The starting design was an 81-residue helical minibinder that sat with its second and third helices against a bacterial GIY-YIG domain-containing protein.

Target sequence: MERGGWTYIMTNKPRGVLYIGVTAHLAARVAQHREGLGSAFCRRYNLQRLVLAEPHSSIEEAIAREKALKAWKRAWKVALIEKVNPCWHDLADDIGLAS

Starting binder sequence: MSDNEKAEAAIARLESERDAVEEAKESGANAKKMKKMHKKVAKSFEKILAKGPLSRKQYVRMLKIMQRVVELVMEVIEREQ

Helix 3 laid Y59, L63, M66 and V70 across a largely hydrophobic patch formed by the target's W6, A53, P55, V84, L91 and I95. Helix 2 ran alongside, reaching the target's E2, P55 and S57. All the structures and binding outcomes described here came from a predictive model, not from experiments.

Each mutant was compared with the parent sequence, meaning the best design up to that point.

## Mutant 1: R13A

R13A was disfavored by the calculation. The binder's R13 sat on helix 1 and had no consistent contact with the target, yet the alanine mutant could not be placed reliably. The contacts did not explain this result, and the starting design remained the parent sequence.

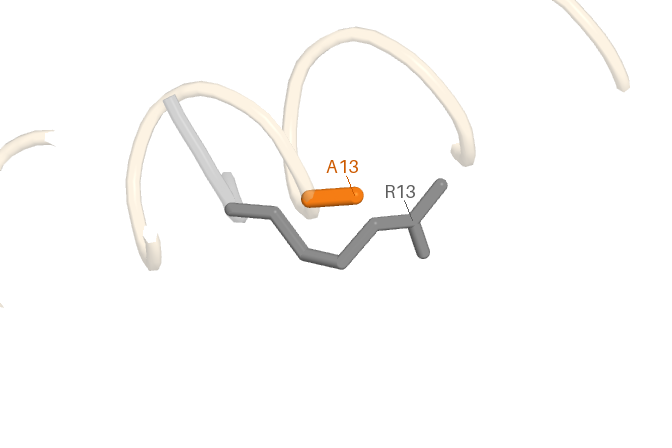
R13A, with the old side chain in gray and the new one in orange; target residues, blue in close-ups, are too distant to appear here. In every panel, a dashed line is a polar contact in that particular model; only those that persist from model to model count as bonds in the text.

## Mutant 2: M66I

The calculation disfavored M66I, on helix 3. Methionine had rested against the target's W6 and P55, whereas isoleucine left the binding mode uncertain. Isoleucine is shorter and branches near the backbone, so it may have been unable to follow those two rings as a flexible methionine could.

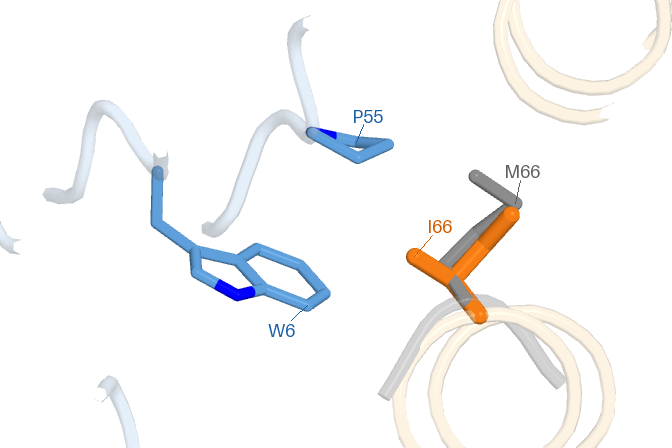
M66I beside the target's W6 and P55.

## Mutant 3: R56P/V60E

Together, the helix 3 edits R56P/V60E were disfavored. R56 had leaned on the target's H89 and formed a salt bridge with D94, which the binder's V60 also touched. No convincing complex emerged for the mutant. Removing a positive charge and adding a negative one beside an aspartate could have been costly, though the effects of the two edits were not separated.

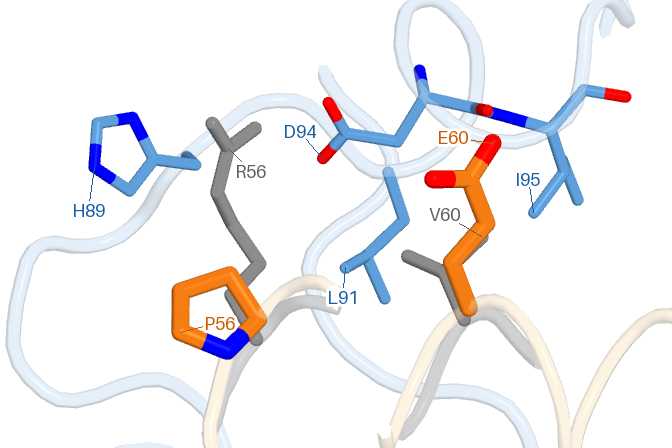
R56P/V60E overlaid on the parent's pose, with the target's H89, L91, D94 and I95.

## Mutant 4: K35N/L63E

K35N/L63E was disfavored relative to the parent sequence. On helix 2, K35 had made a salt bridge with the target's E2 and a hydrogen bond to its backbone. On helix 3, L63 had nestled among the target's W6, A53 and I95. The mutant had no dependable placement, plausibly because burying glutamate is expensive, although K35N may have contributed.

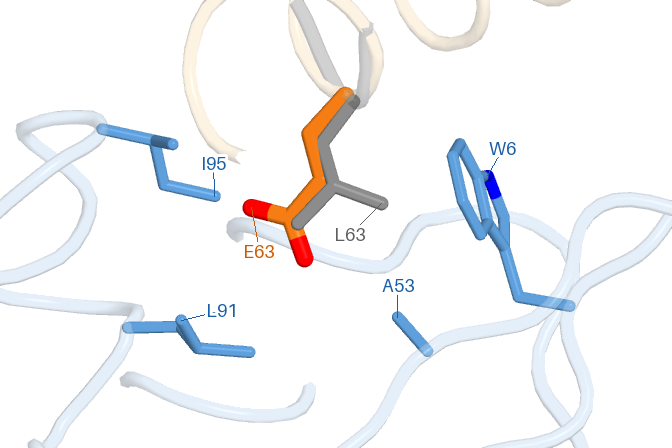
L63E overlaid on the parent's pose, among the target's W6, A53, L91 and I95.

## Mutant 5: L63Q

The single edit L63Q was also disfavored. Leucine's contacts with the target's W6, A53 and I95 gave way to an uncertain arrangement. Since glutamine is polar but uncharged, the result suggested that this hydrophobic site was a poor home even for a neutral amide.

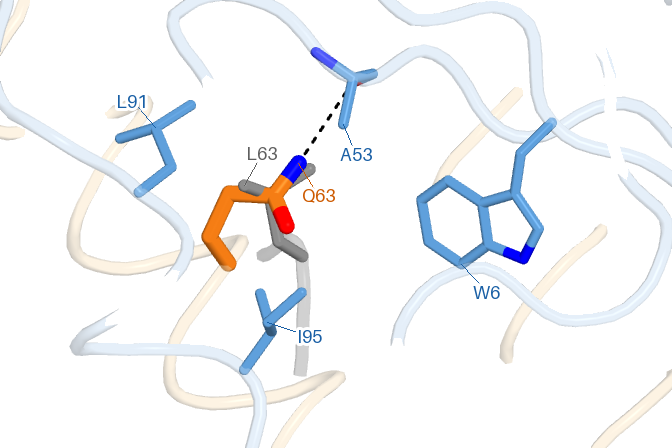
L63Q with the target's W6, A53, L91 and I95.

## Mutant 6: F45L

The calculation disfavored F45L, on helix 2. Phenylalanine had lain against the target's P55, and with leucine the binder found no clear position. Aromatic faces pair well with proline rings, so a smaller aliphatic side chain probably made an inadequate substitute.

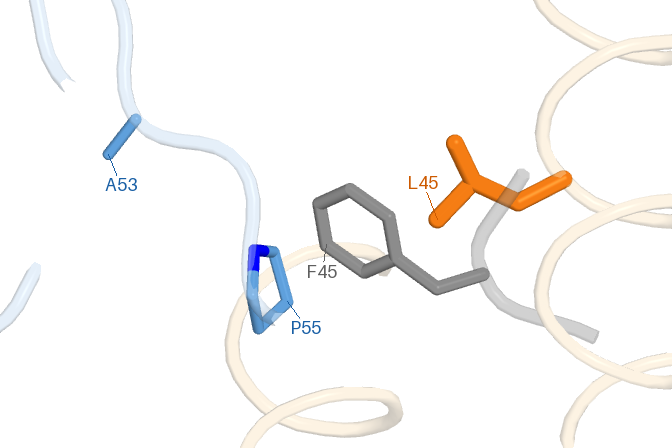
F45L near the target's A53 and P55.

## Mutant 7: Q67L

Q67L was strongly favored by the calculation. From helix 3, glutamine had only grazed the target's W6, A27 and I95, while leucine settled against W6 and I95. Exchanging an amide for a hydrocarbon of similar size likely extended the binder's nonpolar face over a matching surface. The edit was carried forward into the parent sequence.

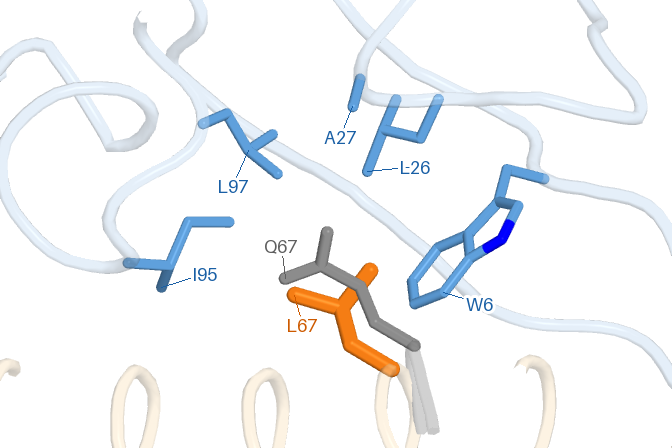
Q67L among the target's W6, L26, A27, I95 and L97.

## Mutant 8: K39H

K39H was neither favored nor disfavored. Lysine on helix 2 had touched the target's S57, and histidine kept that contact while adding a hydrogen bond to it. Such a bond may gain little when it merely replaces one to water. The parent sequence kept K39.

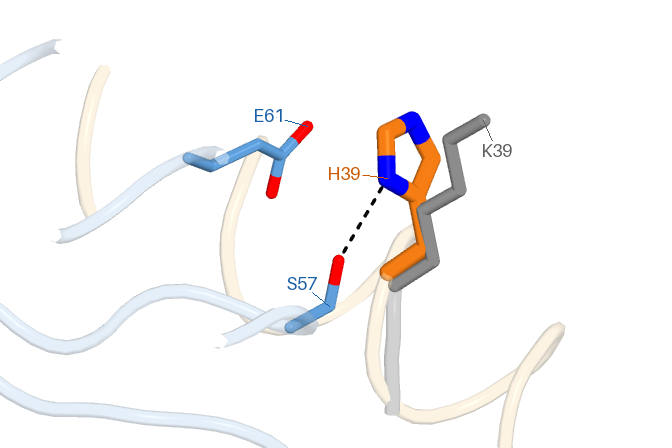
K39H with the target's S57 and E61.

## Mutant 9: L49D/R56N

The calculation strongly disfavored L49D/R56N. L49, on helix 2, had made a backbone hydrogen bond to the target's K83, and R56, on helix 3, had engaged the target's H89 and D94. The mutant could not be positioned with any certainty. Asparagine cannot form a salt bridge, and aspartate supports a helix less well than leucine, so either edit or both could have been responsible.

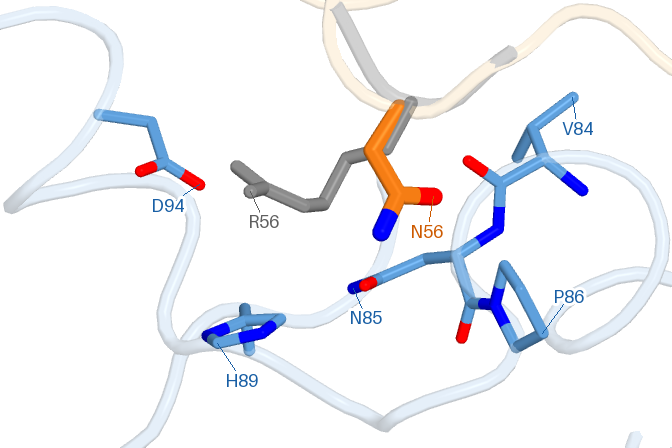
R56N overlaid on the parent's pose, near the target's V84, H89 and D94.

## Mutant 10: Q81I

Q81I made no appreciable difference to the calculation. The binder's last residue, just beyond helix 3, went from brushing the target's M1 to resting against it. A contact between two chain ends may be too mobile to be worth much, and the edit was not kept.

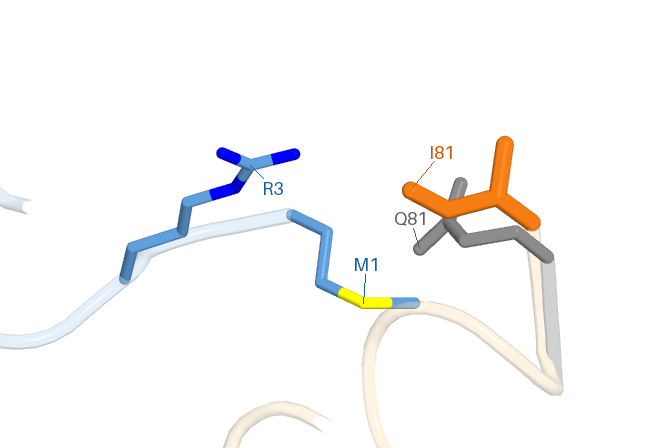
Q81I beside the target's M1 and R3.

## Mutant 11: Q81N

Q81N came out about level with the parent sequence. Asparagine gave up glutamine's faint touch on the target's M1, and the binder's I77 also lost its contact with M1. Neither interaction appeared to matter much, and the parent sequence was unchanged.

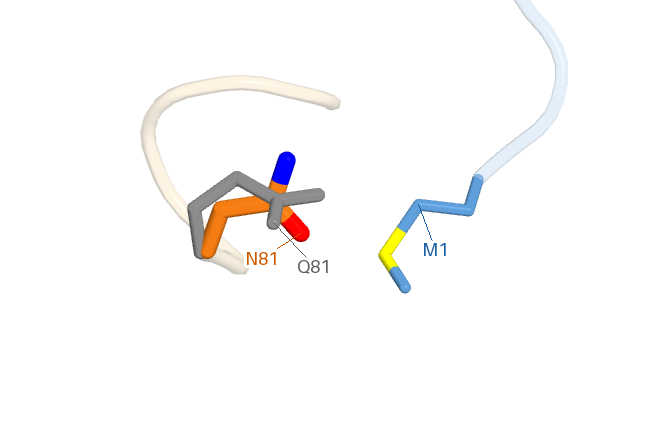
Q81N near the target's M1.

## Mutant 12: L63F

L63F was strongly disfavored. In the parent sequence, this helix 3 leucine fitted against the target's A53 and I95, but phenylalanine yielded no reliable complex. Taken with the polar replacements, this suggested that the site selected for shape as well as hydrophobicity, with too little room for a rigid ring.

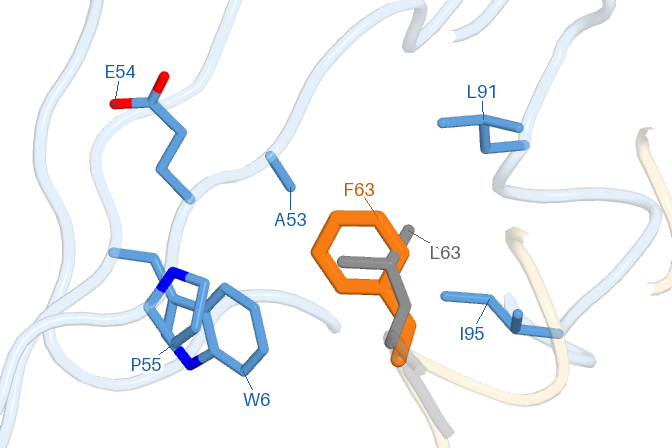
L63F among the target's W6, A53, P55, L91 and I95.

## Mutant 13: Q81A

The calculation was indifferent to Q81A, which was not retained. Glutamine had skimmed the target's M1, and alanine made no lasting contact. With isoleucine, asparagine and alanine all faring like glutamine, the binder's terminal side chain seemed to contribute little.

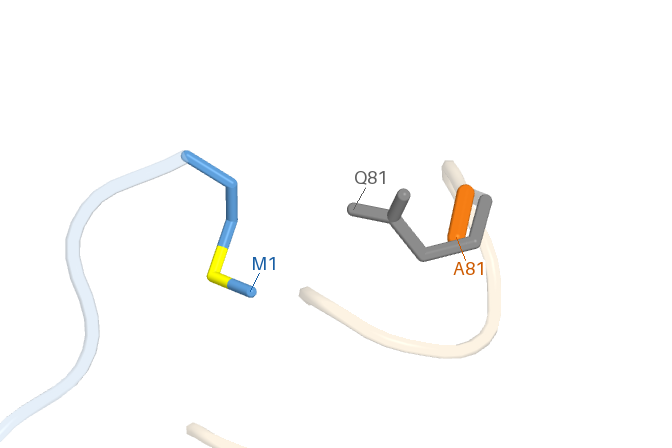
Q81A near the target's M1.

## Mutant 14: E78I

E78I, near the end of helix 3, was disfavored. Neither glutamate nor isoleucine made a persistent contact with the target, so the interface offered no direct explanation. Glutamate may simply have suited this part of the binder's helix better.

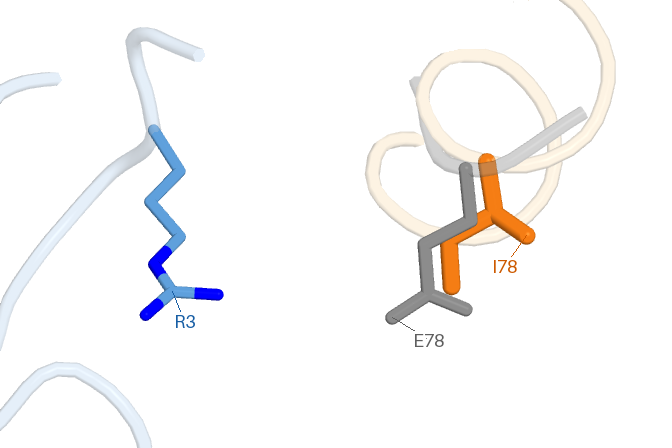
E78I with the target's R3.

## Mutant 15: A50G

A50G left the calculation's verdict essentially unchanged. Alanine and glycine at this helix 2 position both lay at the edge of contact with the target's K83, suggesting that the methyl group did little there. Elsewhere, the binder's I77 again parted from the target's M1. Alanine stayed in the parent sequence.

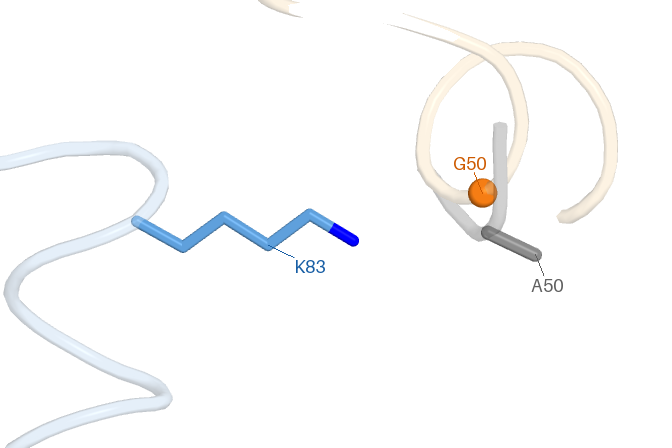
A50G beside the target's K83.

## Mutant 16: Y59M

Y59M was heavily disfavored by the calculation. This helix 3 tyrosine had done two jobs, pressing against the target's V84 and L91 and hydrogen bonding to the backbone of A53. With methionine, the binder's placement became doubtful. Methionine is hydrophobic but has neither the ring nor the hydroxyl, and the loss of either could have mattered.

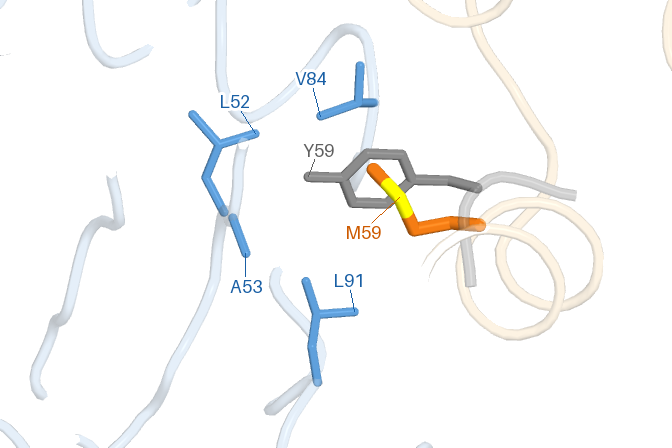
Y59M with the target's L52, A53, V84 and L91.

## Mutant 17: I77Y

The calculation showed no real preference between I77Y and the parent sequence. Isoleucine, late in helix 3, had contacted the target's M1. Tyrosine kept that contact, reached the target's R3 and hydrogen bonded to the backbone of E2. Holding a probably flexible tail in place may have cost as much as the added contacts gave, and I77 was retained.

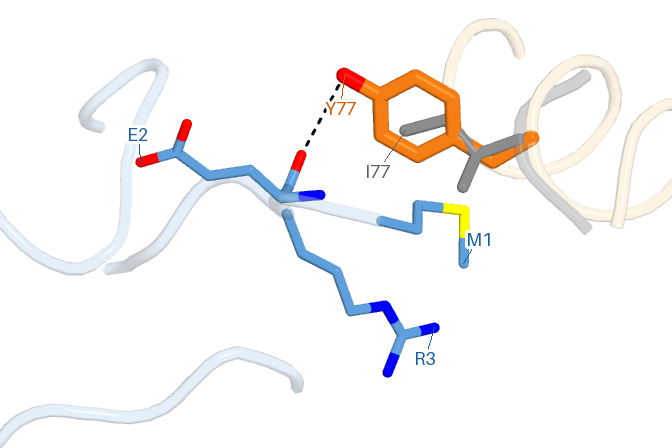
I77Y alongside the target's M1, E2 and R3.

## Mutant 18: V70D

V70D was favored by the calculation and joined Q67L in the parent sequence. Valine on helix 3 had rested on the target's W6, whereas aspartate made only glancing contact with G4, W6 and A24. These lighter contacts did not explain the gain, although a polar group might have suited the rim of the hydrophobic patch.

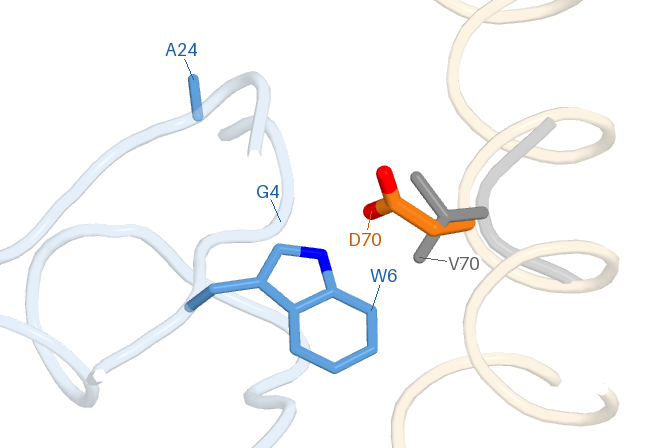
V70D near the target's G4, W6 and A24.

## Mutant 19: K35L/E46L

The calculation favored K35L/E46L, and both helix 2 edits were carried forward. K35 had touched the target's M1 and E2 and hydrogen bonded to the backbones of E2 and S57, while L35 kept only the M1 contact. E46 had lacked a regular partner, but L46 lay against the target's H56.

Elsewhere, the binder's A42 gained contact with the target's P55 and H56, the binder's L63 regained the target's W6, and the binder's H38 left the target's S57. Helix 2 may have settled more snugly against this target loop, but neither edit could be credited alone.

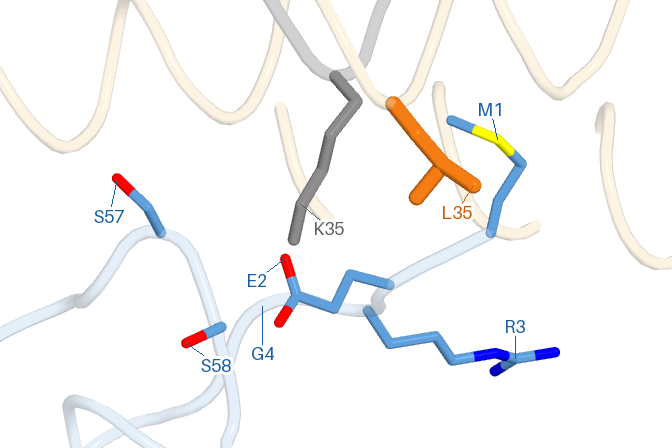
K35L with the target's M1, E2, R3, G4, S57 and S58.

## The resulting design

The best design overall carried K35L/E46L/Q67L/V70D. It was strongly favored over the starting design, and its interface was predicted with confidence.

Final binder sequence: MSDNEKAEAAIARLESERDAVEEAKESGANAKKMLKMHKKVAKSFLKILAKGPLSRKQYVRMLKIMLRVDELVMEVIEREQ

In this complex, the binder's L67 reached the target's L26 as well as W6 and I95. The binder's D70 now rested against the target's W6 and formed a hydrogen bond with it. That offered a possible rationale for aspartate, although the bond had not been evident when V70D was introduced.

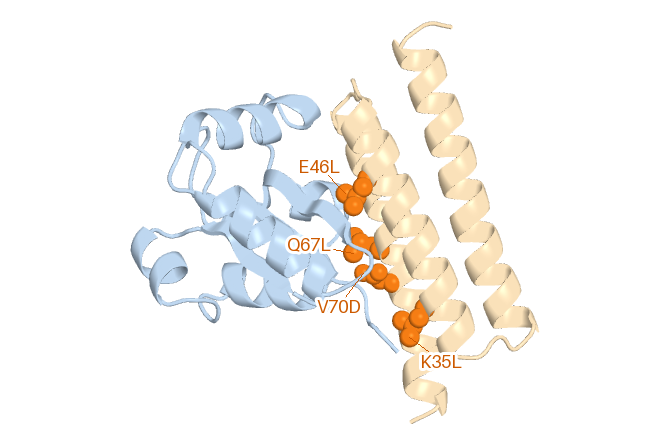
The whole final complex, with the target in pale blue, the binder in pale orange and the side chains from K35L/E46L/Q67L/V70D as orange spheres.

## What this target wants from a binder

The predictions favored a closely fitted hydrophobic face over the target's W6, A53, P55 and I95. On the binder, that meant leucines at 63 and 67, a flexible methionine at 66 and an aromatic ring at 45. Tyrosine at 59 extended this face to the target's V84 and L91 while supplying a hydrogen bond to the target's backbone.

Around that center, the predictions favored aspartate at binder position 70 and leucines at 35 and 46, which were tested only as a pair. They were also consistent with keeping the binder's R56 opposite the target's D94, though it was never replaced on its own. Extra contacts from binder positions 39, 77 and 81 brought no clear gain in predicted binding.

The changes to avoid, according to the predictions, were polar or bulky aromatic residues at 63, glutamine at 67, isoleucine at 66, and loss of the ring at 45 or 59. R13A and E78I were disfavored too, so even binder residues without a steady hold on the target were not always free to change.